The target is the [ribosomal protein bS18]-alanine N-acetyltransferase of an Oscillospiraceae bacterium.

Target sequence: MIIRKMTADHIKYAAEIEKECFVHPWSEQSLQGEMTKENSVFLMAFEDEKPVGYVGLSVVLDEGYMGNLAVLCDYRRQGIGKALMDELLEECRKLDLAFATLEVRESNTPAVKLYKGLGFEEIGRRRDYYKEPLEDALLLTKYFKEI

Starting minibinder sequence: GIRELVFVVRTDELTQRIRFEVDDEGVRPMTVLDARARSGDPEVERILVERMMVYLYKAVKRAGAGLDAEALRAIRERVASRHATLESVEEVEE

Predicted starting complex, target first:
């Protein structure tokens, strides 16, 4: 498994991963728009040269706002999600970010466990944030600095 | 016991109603009850809500579990340094 920063050539692969993973996937156009922003961090995982997962982070000032962490169903439970997050967090440190924060379905126990194991803490929730099905979002944050 | 409070926090771009619970062991994670952003873009709203929650949560945790008048003043000062106004704090009896 190899993790690389995404290039424009990888956007179509991220879009295909989105379609497999989510009810309301991001389009190629939306992914391209986010990836071209200054200081954005987008990483893709490859297994035998096959794109199998990705993660994105939007940066505003010194603040990181994570998008989706997505791994193809057949490649889950192989440490790919953790490897993507480890690299993302290293990029956060290189950018000297104050925190990284994310939203996740409260029922997504594997992801919640992964994030908490990486030092993200639950700071709150948004009631009925997700649709189809209706579900609360947990707000998880990792602090890199005193704020 | 458990105290339940509702904060109303406002910036030029966002107003939020936030509920949280405080017990003898500290502040529990907060719940966004309502949020109104001036922007119509859902991604902008998401970032505005998340940003406010990150800073408010730290301010409340620093102030401590008692949430007395001195603690509330400290929270108000910290959110004001981030250009936000703590408009109201209401303790919920239920």
């Amino acid at each position: 498994m190899i993790i690389r920063k995404m290039t424009a050539d990888h956007i179509k692969y991220a879009a295909e991963i989105e379609k497999e993973c989510f009810v309301h996937p991001w389009s190629e156009q939306s992914l391209q728009g986010e990836m071209t922003k200054e200081n954005s961090v987008f990483l893709m995982a490859f297994e035998d040269e096959k794109p199998v997962g990705y993660v994105g982070l939007s940066v505003v000032l010194d603040e990181g706002y994570m998008g989706n962490l997505a791994v193809l169903c057949d490649y889950r439970r192989q440490g790919i999600g953790k490897a993507l997050m480890d690299e993302l967090l290293e990029e956060c440190r290189k950018l000297d970010l104050a925190f990284a924060t994310l939203e996740v379905r409260e029922s997504n126990t594997p992801a919640v466990k992964l994030y908490k194991g990486l030092g993200f803490e639950e700071i709150g929730r948004r009631r009925d944030y997700y649709k189809e099905p209706l579900e609360d979002a947990l707000l998880l944050t990792k602090y890199f600095k005193e704020i | 016991g458990i105290r339940e409070l509702v904060f109303v926090v406002r910036t030029d771009e966002l107003t939020q109603r936030i509920r949280f619970e405080v017990d003898d062991e500290g502040v529990r994670p907060m719940t966004v009850l309502d949020a109104r952003a001036r922007s119509g873009d859902p991604e902008v709203e998401r970032i505005l809500v998340e940003r406010m929650m990150v800073y408010l949560y730290k301010a409340v945790k620093r102030a401590g579990a008692g949430l007395d008048a001195e603690a509330l003043r400290a929270i108000r000062e910290r959110v004001a340094s981030r250009h936000a106004t703590l408009e109201s704090v209401e303790e919920v009896e239920e």

Every structure and outcome here comes from computation, so "improved" or "reduced" reflects a predicted interface, not a measured affinity.

The first mutant is Y57D, and predicted affinity falls sharply. Y57, on the binder's first helix, rests against target I123; with aspartate there, the complex cannot be modelled with confidence. Plausibly a carboxylate is unwelcome beside that hydrophobic side chain and the nearby target E121 and E122. The starting design remains the baseline.

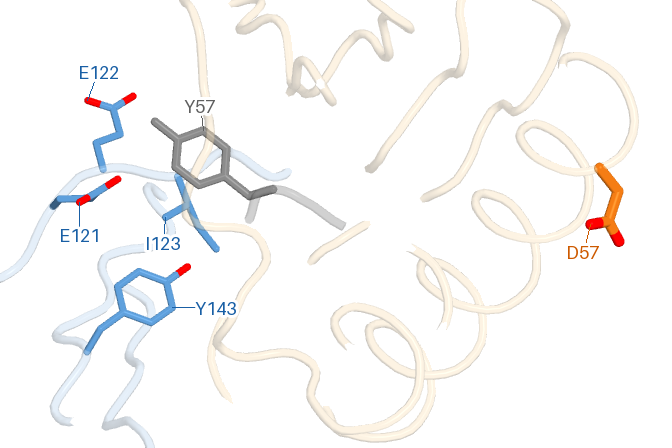
Y57D overlaid on the starting pose near target E121, E122, I123 and Y143, with the old side chain gray, the new one orange and target residues blue. The close-ups each come from a single predicted structure, whose polar contacts are dashed; the text counts only contacts that most of the models share.

With V54Y/K58I, on the same helix, predicted binding is greatly reduced. Binder V54 sits among target F99, T101, I123, T141 and Y143, whereas tyrosine reaches only F99 and Y143, and the neighboring binder Y55 loses target F99 and I147. I58 keeps the lysine's partners, target Y143 and I147. This suggests the ring is too big for the valine's site, though the mutations are not tested separately.

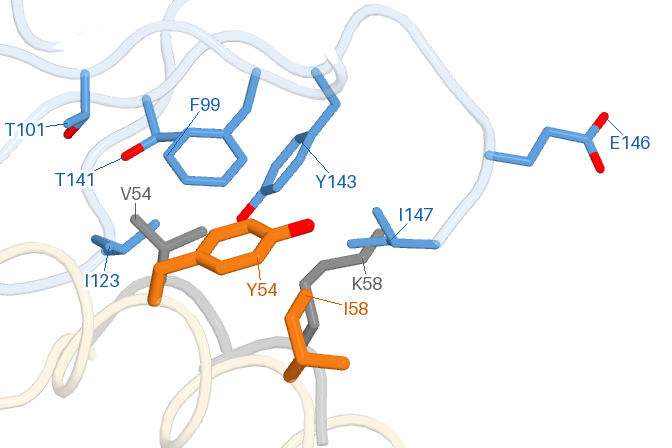
V54Y/K58I with target F99, T101, I123, T141, Y143, E146 and I147.

E50D/R51E leaves predicted binding essentially unchanged. The shorter D50 touches target Y65 and L139 but still puts a negative charge near target E103. Reversing the charge at 51 turns a salt bridge with target E63 into a likely repulsion. New salt bridges, from binder R82 to E63 and binder R46 to E103, may compensate. Neither mutation is kept.

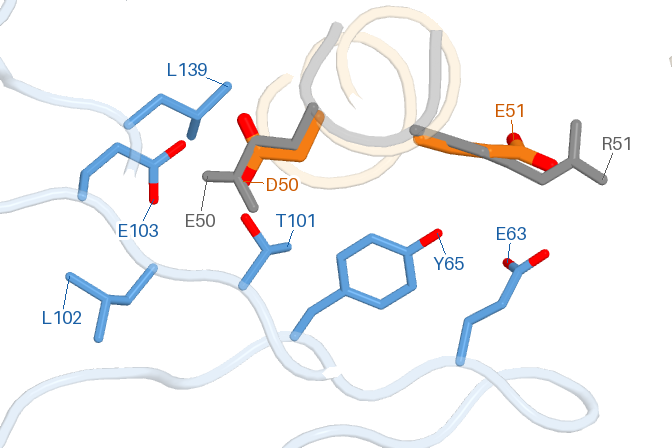
E50D/R51E among target E63, Y65, T101, L102, E103 and L139.

For E43D, predicted affinity holds steady. This helix residue gives up its contact with target W26 and lies near the like-charged target E34. The W26 contact seems to matter little, and the baseline keeps its glutamate.

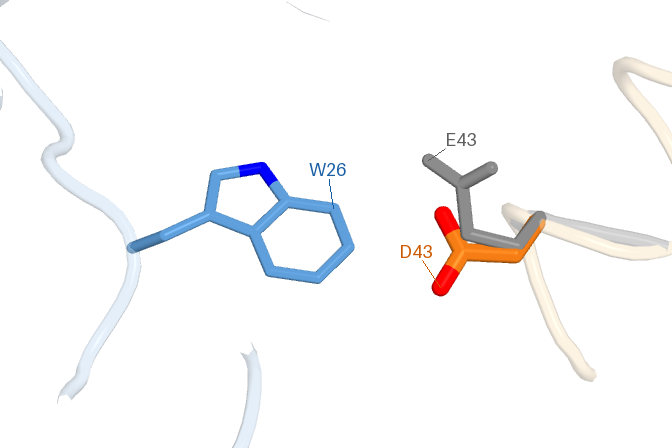
E43D beside target W26.

Y55F/Y57V makes no real difference to predicted binding and is set aside. Lacking the hydroxyl, F55 cannot hydrogen-bond to target E63, and it also slips off target F99 and I147. V57 still meets target I123. Meanwhile the binder's third strand, which pairs with the target backbone, trades the M30 hydrogen bond to target I123 for one from V32 to target R127. Losses and gains may cancel.

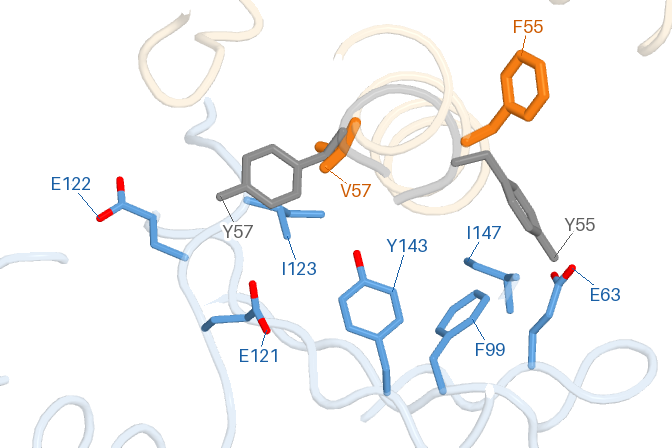
Y55F/Y57V with target E63, F99, I123, Y143 and I147.

Next is M53W/R62Y, for which predicted affinity drops steeply. On the helix, W53 keeps the methionine's contact with target L139 and adds target R126, but binder V49 loses R126 and binder V54 loses target I123, as though the indole crowds them out. Y62 only grazes target E146, where arginine made a salt bridge, and the hydrogen bond to the target I147 backbone goes too. Either mutation could be responsible.

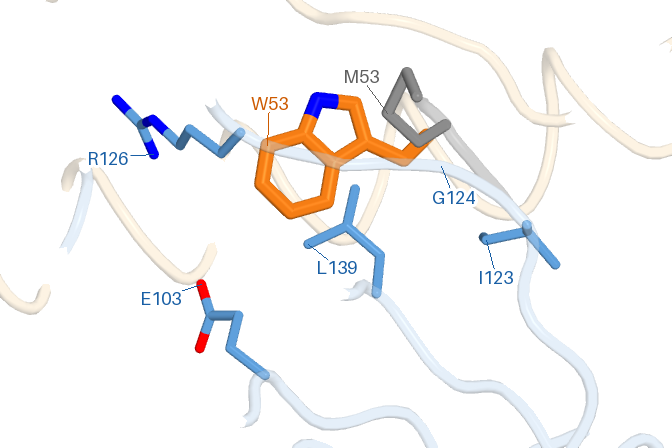
M53W with target E103, I123, G124, R126 and L139.

With Y57N, predicted affinity rises, and this mutant becomes the baseline. Asparagine touches target I123 as tyrosine did, so the differences lie elsewhere. Binder P29 and M30 let go of I123, and binder E45 loses its salt bridge to target R126, while T31, V32 and L33 on the third strand engage target R127, V32 through the backbone. A smaller side chain without aspartate's charge may let the strand settle differently. Y55F/Y57V shifts similarly without a gain, however, so this is at best a partial explanation.

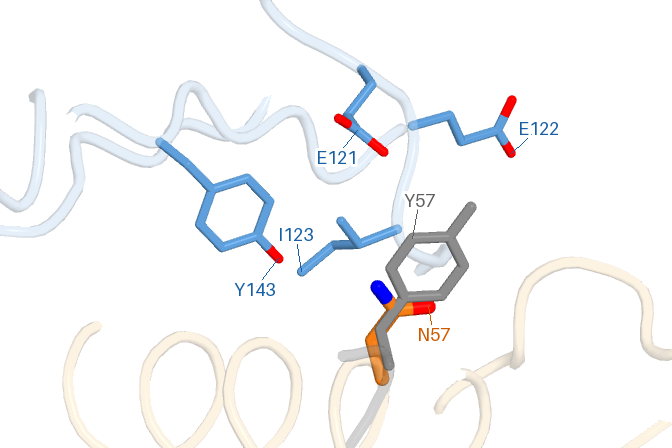
Y57N near target E121, E122, I123 and Y143.

V49A/E50K reduces predicted binding. K50 replaces a like-charge pairing with a salt bridge to target E103, which looks attractive, but A49 hardly reaches target R126, against which valine was seated. Binder R46 also loses a hydrogen bond it makes in the baseline to the target M66 backbone, perhaps because lysine now competes for the same region. The new salt bridge is not enough, and the pair is dropped.

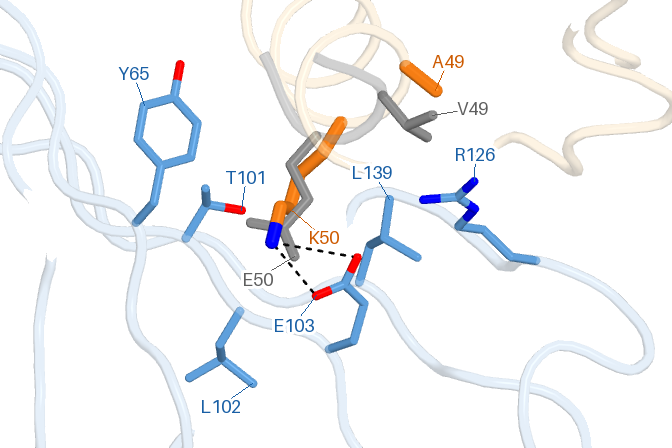
V49A/E50K among target Y65, T101, E103, R126 and L139.

Under P29A/R46L, predicted affinity falls a long way. Leucine on the helix cannot supply arginine's hydrogen bond to target M66 and makes no lasting contact, even with target E103. On the third strand, residue 29 moves from target E122 to R125 and R127, and binder R28 pairs with the R125 backbone while binder V32 lets go of it. The strand seems to have slid out of register, though which mutation drives this is unclear.

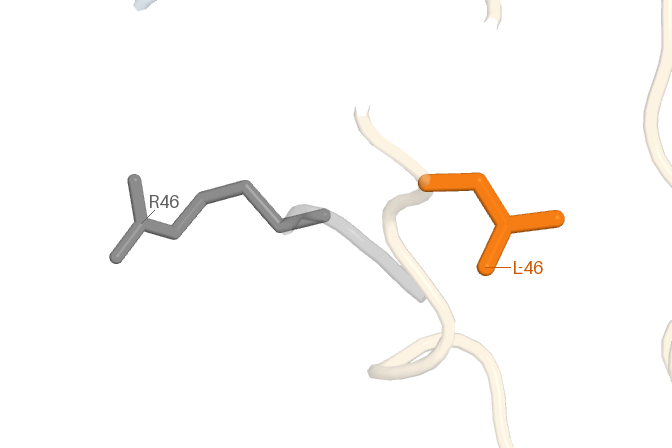
R46L, with the old binder overlaid on the new pose and no target residue near enough to draw.

After N57H, predicted binding is about the same. Histidine keeps the contact with target I123 and adds a hydrogen bond to target Y143, while binder Y55 loses target F99 and binder T31 loses target R127. The site apparently accepts either polar, largely uncharged residue, and N57 stays.

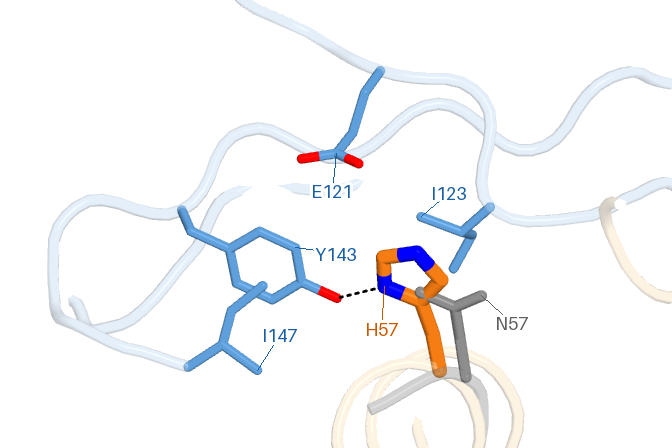
N57H with target E121, I123, Y143 and I147.

R46K/R78I lowers predicted affinity and is not retained. Lysine preserves both the hydrogen bond to the target M66 backbone and the contact with target E103. R78, on the binder's second helix, only brushes target I147, and isoleucine does not engage it. These small differences do not explain the decline.

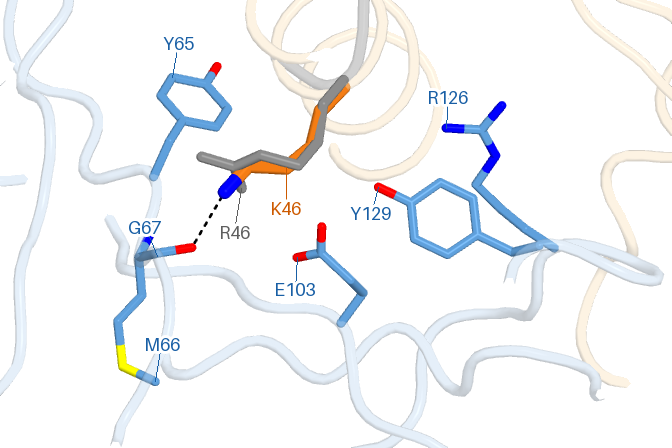
R46K near target Y65, M66, G67, E103, R126 and Y129.

For Y55R/N57F, predicted binding is much reduced. R55 forms a salt bridge with target E63 but lacks the tyrosine's contact with target F99. F57 returns a large ring to target I123, and the third strand reverts toward its starting arrangement, with binder M30 regaining I123 and binder V32 and L33 releasing target R127. That fits the idea that bulk at 57 influences the strand, but the change at 55 may cost as much.

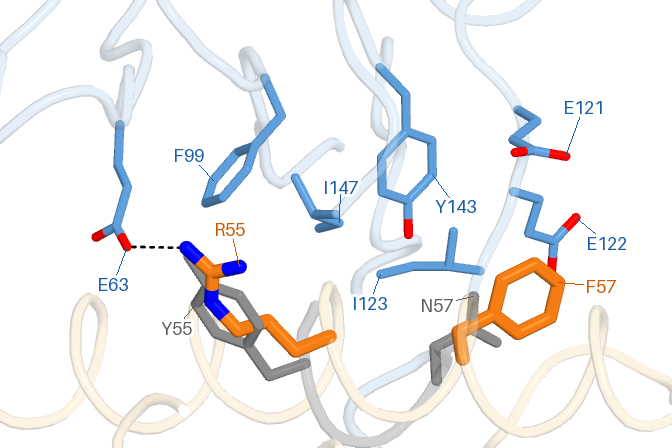
Y55R/N57F with target E63, F99, I123, Y143 and I147.

E77R, on the second helix, leaves predicted affinity where it was and is not adopted. Neither side chain holds a contact with the target. Even so, binder V32 loses its backbone bond to target R127 and binder M30 gains one to target I123, a warning that these strand contacts can vary without changing the outcome.

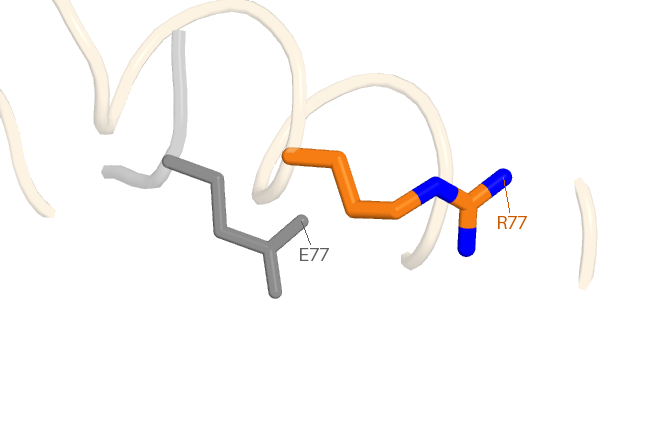
E77R, with no target residue close enough to draw.

With K58E, predicted binding is again unchanged, so lysine stays. Glutamate maintains the contact with target I147 and hydrogen-bonds to target Y143, while binder Y55 loses target F99. The sign of the charge here appears unimportant, perhaps because both side chains can lay their methylenes against I147.

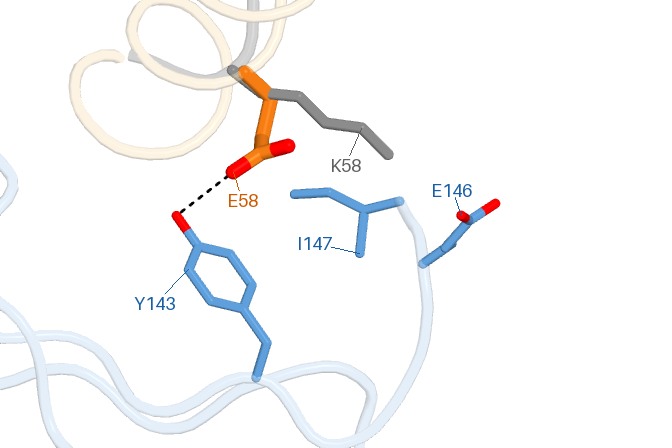
K58E beside target Y143, E146 and I147.

M30R/L33N changes the third strand itself, and predicted affinity plunges. In the baseline, M30 pairs with the backbone of target R125 and L33 leans on target R127; the mutant yields no reliable placement. A positive charge beside the target's run of arginines could be repulsive, and asparagine is a poorer strand former than leucine, but neither idea is tested alone.

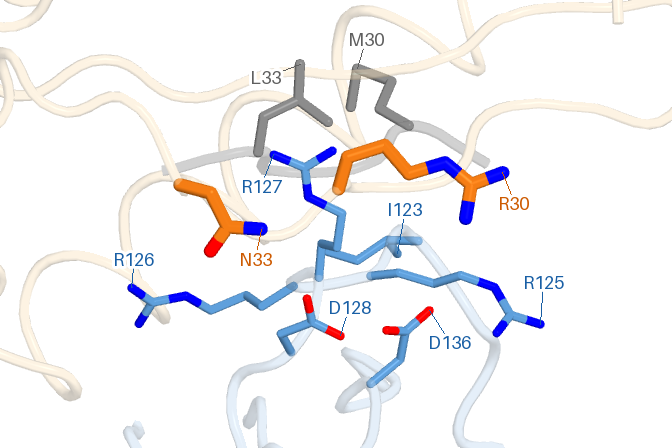
M30R/L33N overlaid on the baseline pose near target I123, R125, R126, R127, D128 and D136.

P29R/E50L improves predicted binding and gives a new baseline. Where proline merely touched target E122, arginine forms a salt bridge with it, despite lying against target R125. L50 retains target Y65, T101 and E103, adds L139, and removes the negative charge next to E103. Binder R46 now forms a salt bridge with E103, and binder E45 regains its own with target R126. Both mutations make chemical sense, and the credit cannot be divided between them.

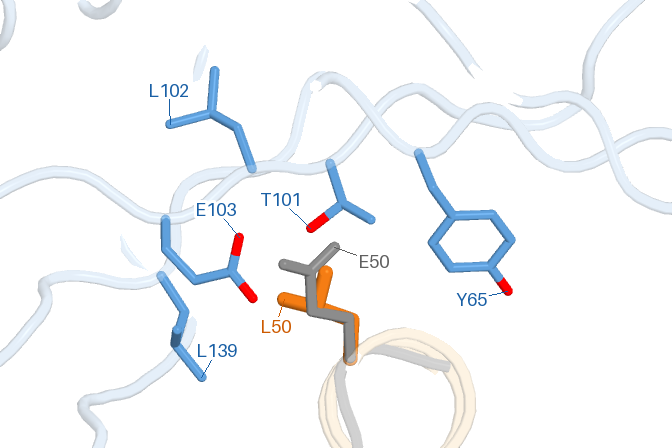
E50L among target Y65, T101, L102, E103 and L139.

Q16I/R36S has no appreciable effect on predicted affinity and is not kept. These positions, on the binder's second and third strands, have no persistent target contact before or after, which probably explains their tolerance.

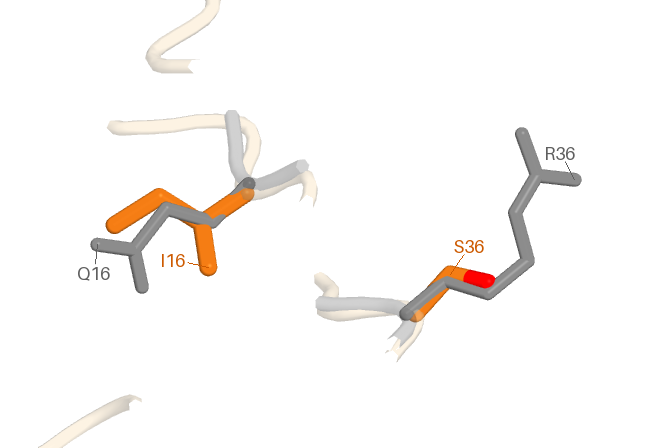
Q16I/R36S, with no target residue within drawing range.

The best design overall is therefore P29R/E50L/Y57N, with a confidently modelled interface and predicted binding far better than at the start.

Final sequence: GIRELVFVVRTDELTQRIRFEVDDEGVRRMTVLDARARSGDPEVERILVLRMMVYLNKAVKRAGAGLDAEALRAIRERVASRHATLESVEEVEE

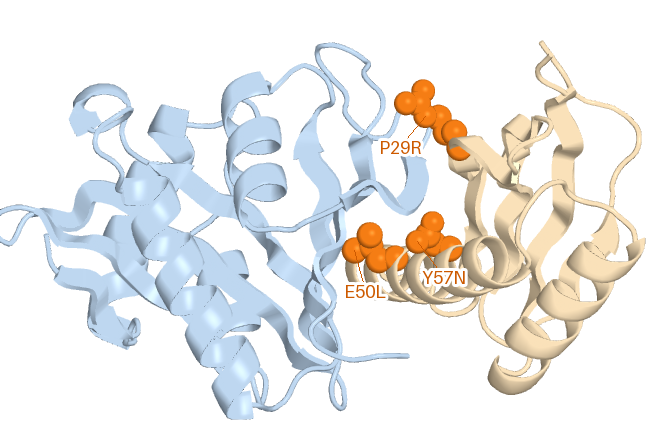
The whole final complex, target pale blue and binder pale orange, with the side chains of P29R/E50L/Y57N as orange spheres.

For this target, the predictions favor a binder that pairs a strand with the backbone around target R125 and R127 and lays a helix across the adjoining sheet. On the strand, they favor keeping M30, V32 and L33, with arginine at 29 reaching target E122. The helix does best with moderately sized hydrophobic residues: V49 against target R126, L50 by Y65 and L139, M53 on L139, and V54 among F99, T101, I123 and Y143. Position 57 suits asparagine or histidine. Around this core, the best model has binder R46 at target M66 and E103, binder R51 and Y55 at E63, and binder R62 at E146, while positions 16, 36, 43, 58 and 77 tolerate the changes tried.

The clearest thing to avoid is aspartate at 57. From double mutants only, the predictions also argue against large aromatics at 53 or 54, alanine at 49, replacing R46 or R62, Y55R/N57F, and M30R/L33N. A new salt bridge does not by itself ensure higher predicted affinity, since mutants that gain one while disturbing neighboring contacts can still fare worse.